Designing a minibinder against a putative pre-16S rRNA nuclease

The target is a putative pre-16S rRNA nuclease from the Terrabacteria group, possibly a single domain of it. The binding site combines a loop and strand near its N-terminus with helices and a connecting loop further along the chain. The binder has 70 residues and two helices. Every structure here is computed, and every outcome is a prediction about binding rather than a measurement.

Target sequence: MRRGVRLAFDVGRARIGVAACDAQSILCTPVETLYRDKRGVGHLDDVDDLIDEYRPIEIIVGLPKNMDGTEGMSARDARKFARQVALRHRDIAVRLVDERLTTVSAHRALHESGRSMRSHRAVVDQVSAVLILELALEIEEKTGEPAGEQVSRKGPDGGHIRGLQR

Starting binder: SAEELLRELLESYVFISEMILEAVKEDVKEASDPEEAERIIRGGRKIARVVLEEYAKQFKRIIEEDRRER

Co-folded model of the target and the binder:
Amino acid sequence: MRRGVRLAFDVGRARIGVAACDAQSILCTPVETLYRDKRGVGHLDDVDDLIDEYRPIEIIVGLPKNMDGTEGMSARDARKFARQVALRHRDIAVRLVDERLTTVSAHRALHESGRSMRSHRAVVDQVSAVLILELALEIEEKTGEPAGEQVSRKGPDGGHIRGLQR
Amino acid sequence: SAEELLRELLESYVFISEMILEAVKEDVKEASDPEEAERIIRGGRKIARVVLEEYAKQFKRIIEEDRRER
Repeated sequence: MRRGVRLAFDVGRARIGVAACDAQSILCTPVETLYRDKRGVGHLDDVDDLIDEYRPIEIIVGLPKNMDGTEGMSARDARKFARQVALRHRDIAVRLVDERLTTVSAHRALHESGRSMRSHRAVVDQVSAVLILELALEIEEKTGEPAGEQVSRKGPDGGHIRGLQR
Repeated sequence: SAEELLRELLESYVFISEMILEAVKEDVKEASDPEEAERIIRGGRKIARVVLEEYAKQFKRIIEEDRRER
């Protein structure tokens, strides 16, 4: 298994839970909760700061599919977030990990119990991110391959380099 | 070191467990009847079990990695 820091994100409508592992990929702990900006970009600056601080080798985003495997608004939001991060950080792989592969009752119970609009919900969001990260590391250890679906890092020009590209 | 990782894991476990307990206590205060209160308590117990099982996995992983590096 590859050794290095990962950041994992549990993407919700109002909040994003963050977890990280250590440089040896042994300990997964909560980091913080990001609050989504109405304009949709302010929290991405916070993600940039986390990436600068943690220097991850990979970014994991939970993919909250419906139990029948279909994708609703939550899954579409997670995919949009993952794409935005991948385009901003083209040197780091961003992977979507199917959350149904976690213990479903545990993940659901954490979110249902986090009814406080303050620190309790923020803590539950962060623990959910820890569970997603643990799943990704377990999959990679068992299979020898990175977990989940890699998000495209190519811009609109499909790899063409123009002097005005960011 | 393994000792630093184990200390961090324990502190994280205690913090999360206290937050779960506080959330359960707040929800029970607002329960409309004893059956709702019982469901809230059972839910809190399930969450606590999930957290414990997850942190037990991490504990074992820290010990396993420490043995390999000795």

Each mutant is built on and compared with the current lead, the best design so far. Edited residues always belong to the binder, and edits are dropped unless the mutant takes the lead.

Binder Glu8 rests against target Leu27, and binder Lys57 forms a salt bridge with target Glu138. What happens with p.Glu8Leu and p.Lys57Arg? Result: The pair is expected to hurt binding. The mutant has no reliable placement on the target, and neither edit can be singled out.

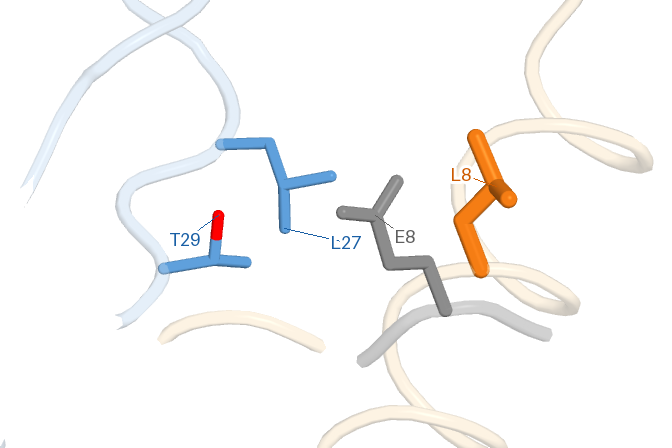
The p.Glu8Leu edit near target Leu27 and Thr29, with the old side chain gray, the new one orange and target residues blue. The close-ups each come from a single predicted structure, whose polar contacts are dashed; the text follows the consensus of the predictions, so the two can differ.

What about p.Glu8Phe, again beside target Leu27, with p.Met19Val, where methionine touches target Val123? Result: The calculation strongly disfavors this mutant and leaves its position uncertain. The ring may be too bulky, or valine too short and poorly suited to a helix.

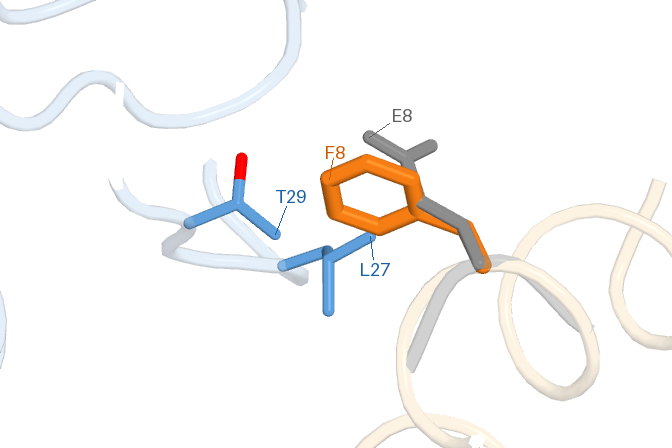
The p.Glu8Phe edit, overlaid on the earlier pose, near target Leu27 and Thr29.

Binder Glu65 pairs with target Arg3 and touches target Ile26, while binder Glu69 has no steady partner. How do p.Glu65Leu and p.Glu69Tyr fare with p.Glu8Leu, beside target Leu27? Result: The calculation is essentially indifferent. Binder Leu65 keeps the Ile26 contact without the salt bridge, Leu8 only grazes Leu27, and Tyr69 finds no partner. Binder Val51 gains contact with target Val127, while binder Arg61 stops packing against Ile26, so gains and losses may cancel.

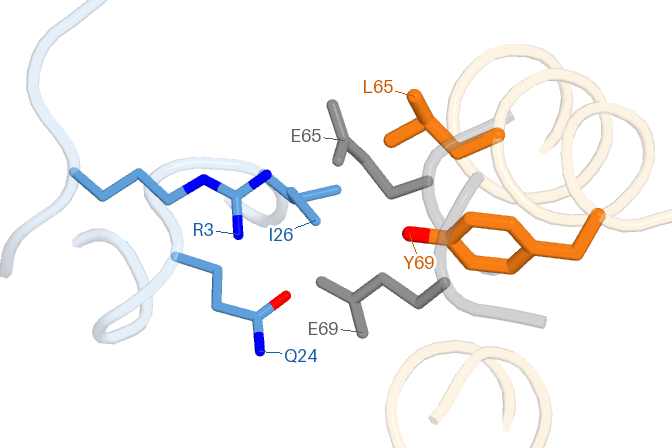
The p.Glu65Leu and p.Glu69Tyr edits, with target Arg3, Gln24 and Ile26.

Binder Glu8 and Met19 touch target Leu27 and Val123, respectively, and binder Tyr55 brushes target Pro30. What follows from p.Glu8Asp, p.Met19Phe and p.Tyr55Met? Result: The combination is computed to be very unfavorable, with no dependable binding geometry. A rigid ring at 19 might fit poorly, but any of the three could be responsible.

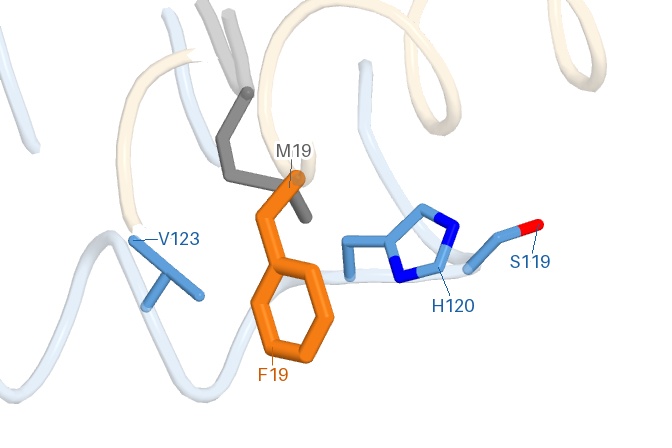
The p.Met19Phe edit near target Ser119, His120 and Val123.

Binder Phe15 makes no steady contact with the target. What does adding a hydroxyl through p.Phe15Tyr do? Result: The edit is expected to help, and this mutant becomes the current lead. Tyr15 has no steady contact either, so the contacts do not explain the gain.

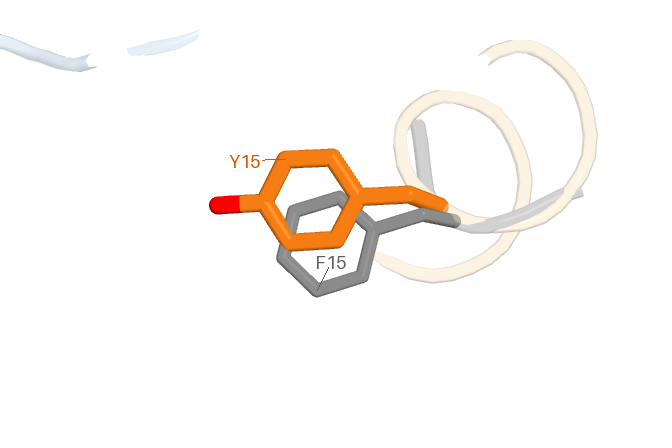
The p.Phe15Tyr edit, with the old binder overlaid on the new pose and no target residue close enough to draw.

Binder Gln58 packs against target Cys28 and Glu134, hydrogen bonding to the backbone of the first and to the second. How does p.Gln58Glu compare? Result: It is expected to hurt greatly, and no convincing complex emerges. Glutamate keeps the shape but cannot donate hydrogen bonds as the amide does, and its charge probably repels Glu134.

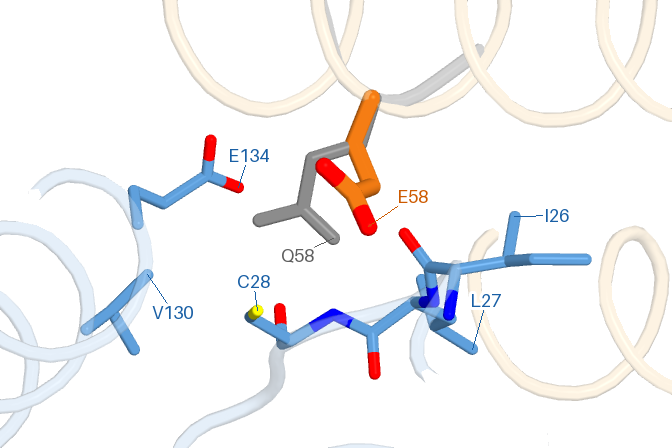
The p.Gln58Glu edit, overlaid on the earlier pose, near target Cys28 and Glu134.

Binder Ser12 touches target Thr29, and binder Ala23 touches target Ser119 and His120. Binder Arg61 packs against target Ile26, bonds to its backbone and pairs with target Glu134. What comes of p.Ser12Asn, p.Ala23Arg and p.Arg61Phe? Result: The set is heavily disfavored by the calculation, and its placement is unresolved. Phenylalanine cannot make arginine's polar bonds, though the other edits may also contribute.

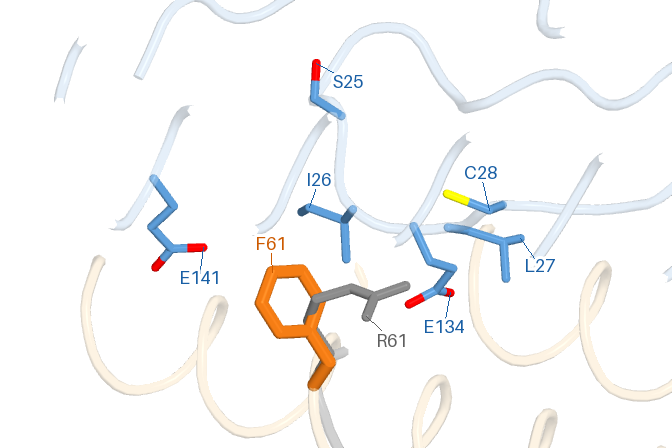
The p.Arg61Phe edit, overlaid on the earlier pose, near target Ile26 and Glu134.

Binder Leu5 lies against target Asp22, Ile26 and Leu27, while binder Gln58 links target Cys28 and Glu134. What is the effect of p.Leu5Phe with p.Gln58Arg? Result: A large penalty is computed, with no trustworthy pose. Arginine complements the charge of Glu134, but either larger side chain may crowd its neighbors.

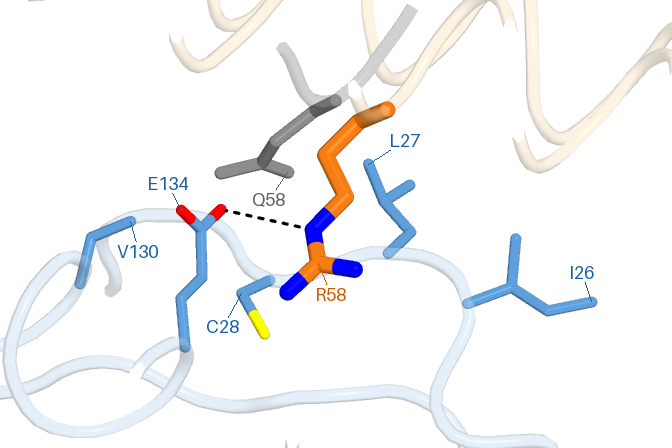
The p.Gln58Arg edit near target Ile26, Cys28 and Glu134.

Binder Ile16 sits against target Pro30 and Val123. Where does p.Ile16Phe take the design? Result: This single edit is computed to be very unfavorable. Phe16 keeps both contacts and also reaches target Gln126 and Val127. Touching more residues need not mean fitting better, and the ring may be too large for this spot.

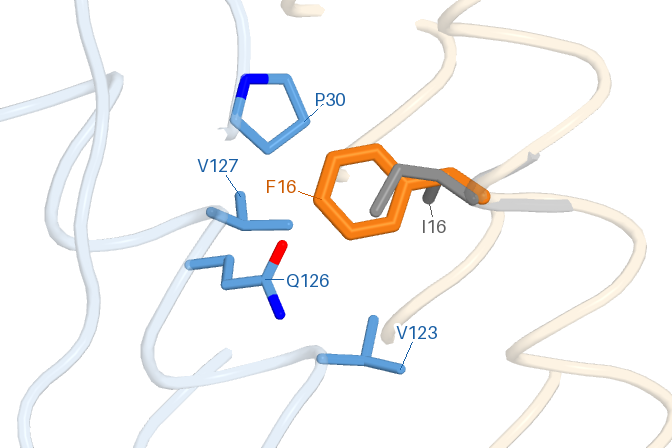
The p.Ile16Phe edit with target Pro30, Val123, Gln126 and Val127.

Binder Asp27 hydrogen bonds to target Ser119, and binder Arg61 engages target Ile26 and Glu134. How do p.Asp27Gln and p.Arg61Asp perform? Result: Together they are expected to hurt badly, and the binder cannot be placed reliably. Aspartate at 61 would set a negative charge near Glu134, while glutamine may disturb the Ser119 bond.

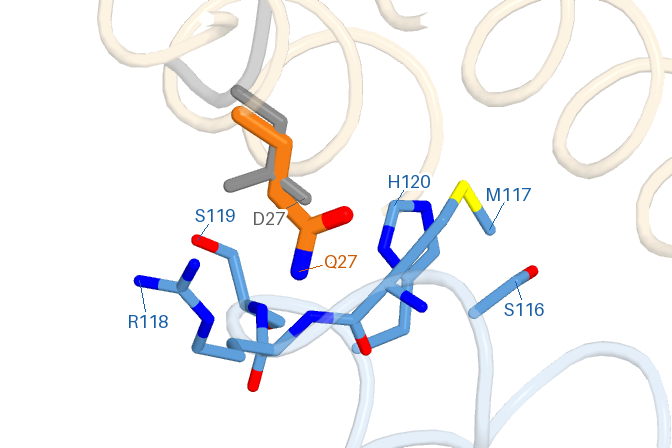
The p.Asp27Gln edit, overlaid on the earlier pose, near target Arg118 and Ser119.

In the current lead, binder Lys57 only skims target Glu134 and Glu138. Binder Glu65 pairs with target Arg3, touches target Ile26 and lies near target Glu141. What about p.Lys57Arg with p.Glu65Met? Result: The computed effect is about neutral. Arg57 forms a salt bridge with Glu134, and Met65 retains Ile26 while shedding both the Arg3 attraction and the Glu141 repulsion. These changes plausibly balance.

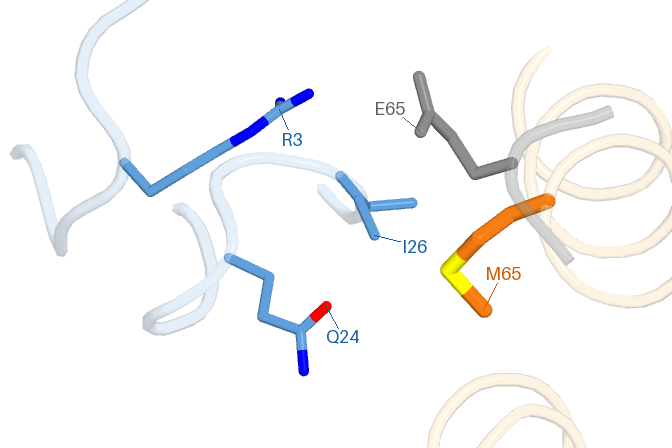
The p.Glu65Met edit near target Arg3, Gln24 and Ile26.

Binder Val50 touches target Ala106 and Leu110. What happens when p.Val50Ile accompanies p.Asp27Asn, at the hydrogen bond to target Ser119? Result: Modest as both edits look, the calculation strongly disfavors them and gives no firm pose. The lost charge or the added bulk could be the cause.

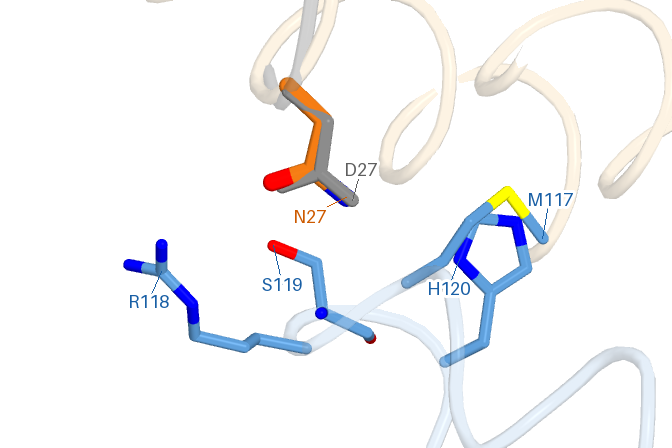
The p.Asp27Asn edit, overlaid on the earlier pose, near target Arg118 and Ser119.

Binder Asp27, Ile40 and Ile62 contact target Ser119, Met117 and Ile26, respectively. How does a mutant with p.Asp27Gln, p.Ile40Val and p.Ile62Ser do? Result: It is expected to hurt binding severely, and its docking is uncertain. Shrinking both isoleucines probably costs hydrophobic packing, on top of any effect at 27.

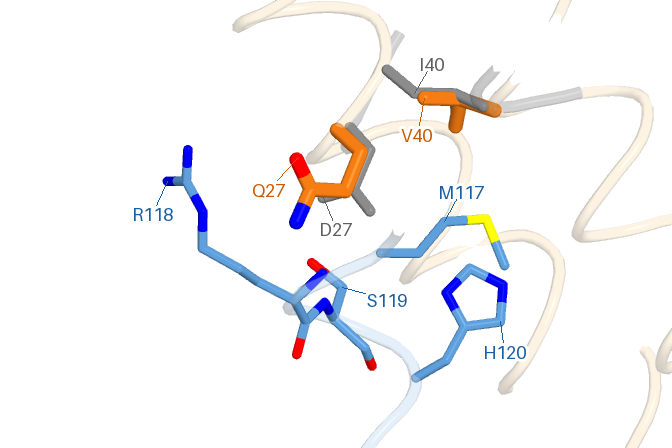
The p.Asp27Gln and p.Ile40Val edits, overlaid on the earlier pose, near target Met117 and Ser119.

Binder Glu54 packs against target Val130, Leu131 and the similarly charged Glu134. What does p.Glu54Lys do alongside p.Asp27Glu, at target Ser119, and p.Glu65Asp, at target Arg3 and Ile26? Result: The trio is computed to be highly unfavorable, without a credible pose. Every mutant replacing Asp27 has fared poorly, suggesting that both its length and charge matter, but each carries other edits too.

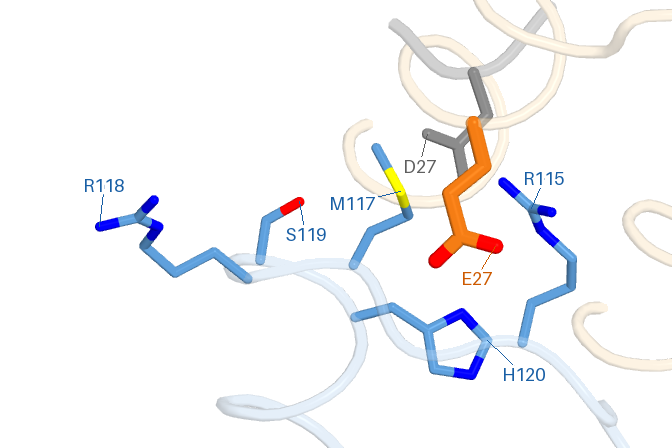
The p.Asp27Glu edit near target Arg118, Ser119 and His120.

Binder Lys57 skims target Glu134 and Glu138, binder Gln58 bonds to target Cys28 and Glu134, and binder Glu65 meets target Arg3 and Ile26. What follows from p.Lys57Glu, p.Gln58Asn and p.Glu65Asp? Result: The calculation disfavors them. Asn58 keeps the Glu134 bond and touches target Leu27 but loses Cys28, perhaps for lack of reach. Glu57 and Asp65 have no steady partners, and binder Glu54 and Arg61 lose some packing.

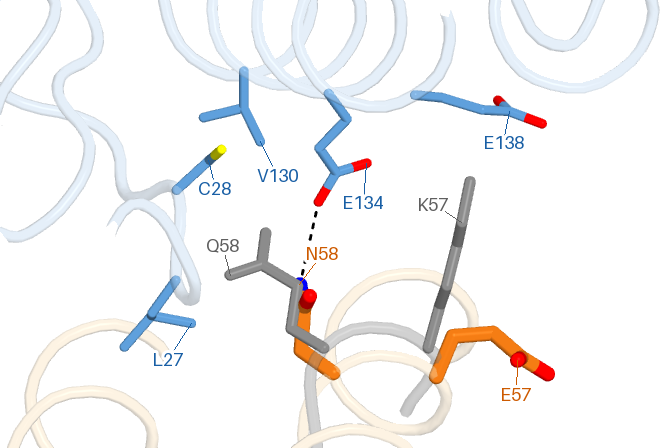
The p.Gln58Asn and p.Lys57Glu edits near target Cys28, Glu134 and Glu138.

Binder Leu9 touches target Leu27, binder Glu30 has no steady partner, and binder Glu54 meets target Val130, Leu131 and Glu134. How do p.Leu9Ala, p.Glu30Lys and p.Glu54Asp fare? Result: They are expected to help greatly, and all three enter the current lead. Ala9 still touches Leu27, and Lys30 grazes target Arg118 and Ser119. Asp54 packs only against Leu131, though it remains near Glu134, and binder Arg61 loses its salt bridge to that residue. Shorter side chains may let the binder seat better, but the contacts neither explain the gain clearly nor credit one edit.

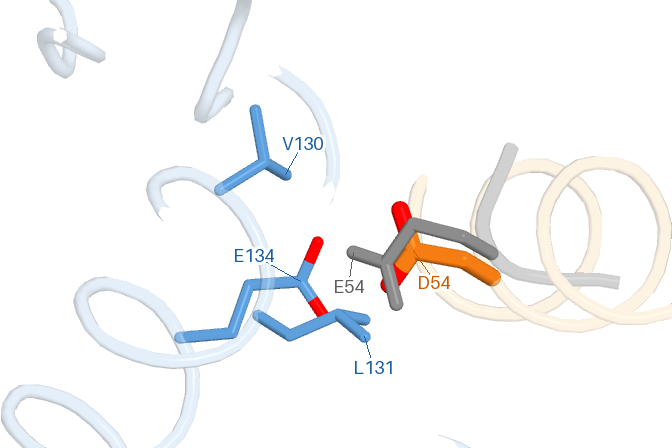
The p.Glu54Asp edit with target Val130, Leu131 and Glu134.

What does p.Leu5Gln do on its own, where leucine lies against target Asp22, Ile26 and Leu27? Result: The calculation disfavors it sharply and finds no dependable arrangement. A polar amide is probably a poor substitute for leucine against Ile26 and Leu27.

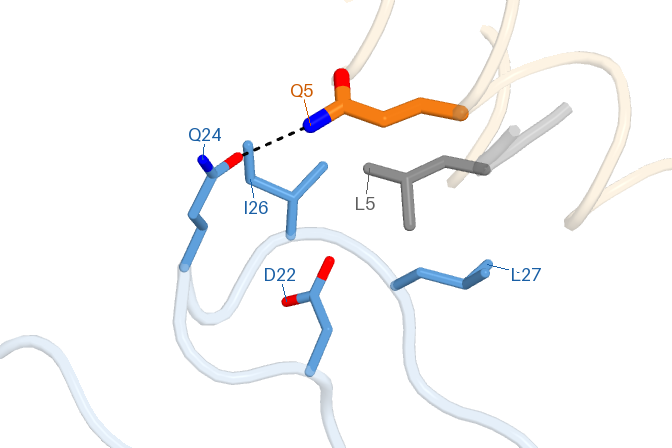
The p.Leu5Gln edit near target Asp22, Ile26 and Leu27.

Binder Met19 touches target Val123, and binder Ala23 touches target Met117, Ser119 and His120. What comes of p.Met19Leu with p.Ala23Glu? Result: The pair is computed to be favorable and joins the current lead. Leu19 covers target Ala122 and Val123. Glu23 packs against target His120, Arg121 and Val123 and hydrogen bonds to the backbone of Ala122 and Val123. These begin a helix, where exposed backbone NH groups suit a carboxylate, which may explain part of the gain. Binder Tyr15 now touches target Pro30 and bonds to target Gln126, and the backbone of binder Lys30 bonds to target Arg118.

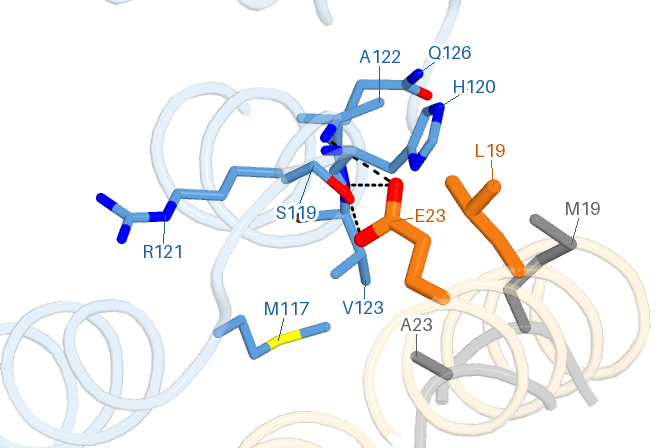
The p.Ala23Glu and p.Met19Leu edits near target His120, Arg121, Ala122 and Val123.

Binder Glu8 rests on target Leu27, and binder Gly43 brushes target Ser113 and Ser116. What is the effect of p.Glu8Lys with p.Gly43Ala? Result: They are expected to make little difference. Ala43 packs against Ser113, but Lys8 only grazes Leu27 and binder Lys30 loses its bond to target Arg118, possibly an even trade.

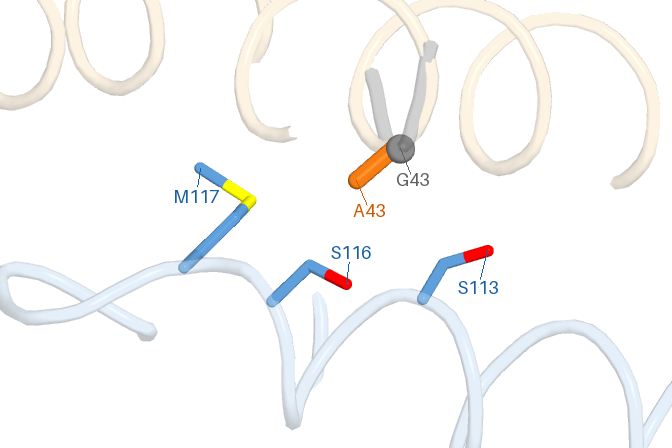
The p.Gly43Ala edit near target Ser113, Ser116 and Met117.

The best design overall carries p.Leu9Ala, p.Phe15Tyr, p.Met19Leu, p.Ala23Glu, p.Glu30Lys and p.Glu54Asp. The calculation strongly favors it over the start and models its interface with confidence.

Final binder: SAEELLREALESYVYISELILEEVKEDVKKASDPEEAERIIRGGRKIARVVLEDYAKQFKRIIEEDRRER

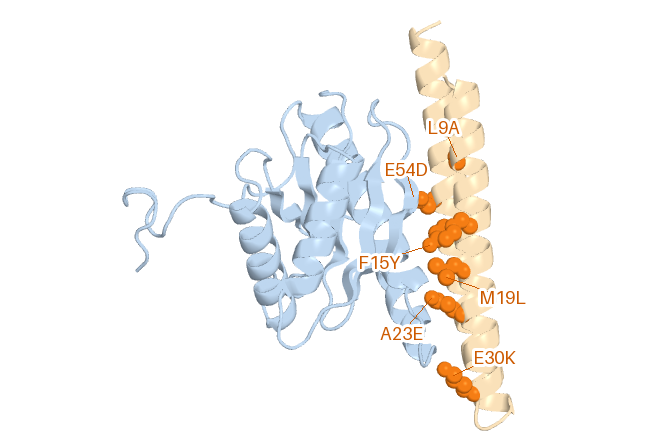
The final complex, with the target pale blue, the binder pale orange and side chains that differ from the start as orange spheres.

For this target, the predictions favor moderately sized hydrophobic side chains on the nonpolar patches: binder Leu5 against target Ile26 and Leu27, and binder Ile16 and Leu19 around target Val123. They also favor well-placed polar groups: binder Tyr15 toward target Gln126, binder Gln58 between target Cys28 and Glu134, and binder Glu23 and Asp27 along the target backbone from Arg118 to Val123. Binder Arg61 bonds to the backbone of target Ile26, and binder Lys57 faces target Glu134 and Glu138.

Support for keeping Asp27 and Arg61, and for Ala9, Leu19, Glu23, Lys30 and Asp54, comes only from combined edits. Binder positions 8 and 65 appear to tolerate some substitutions. The clearest things to avoid, each computed to be very unfavorable alone, are polar glutamine at binder position 5, bulky phenylalanine at 16 and negatively charged glutamate at 58.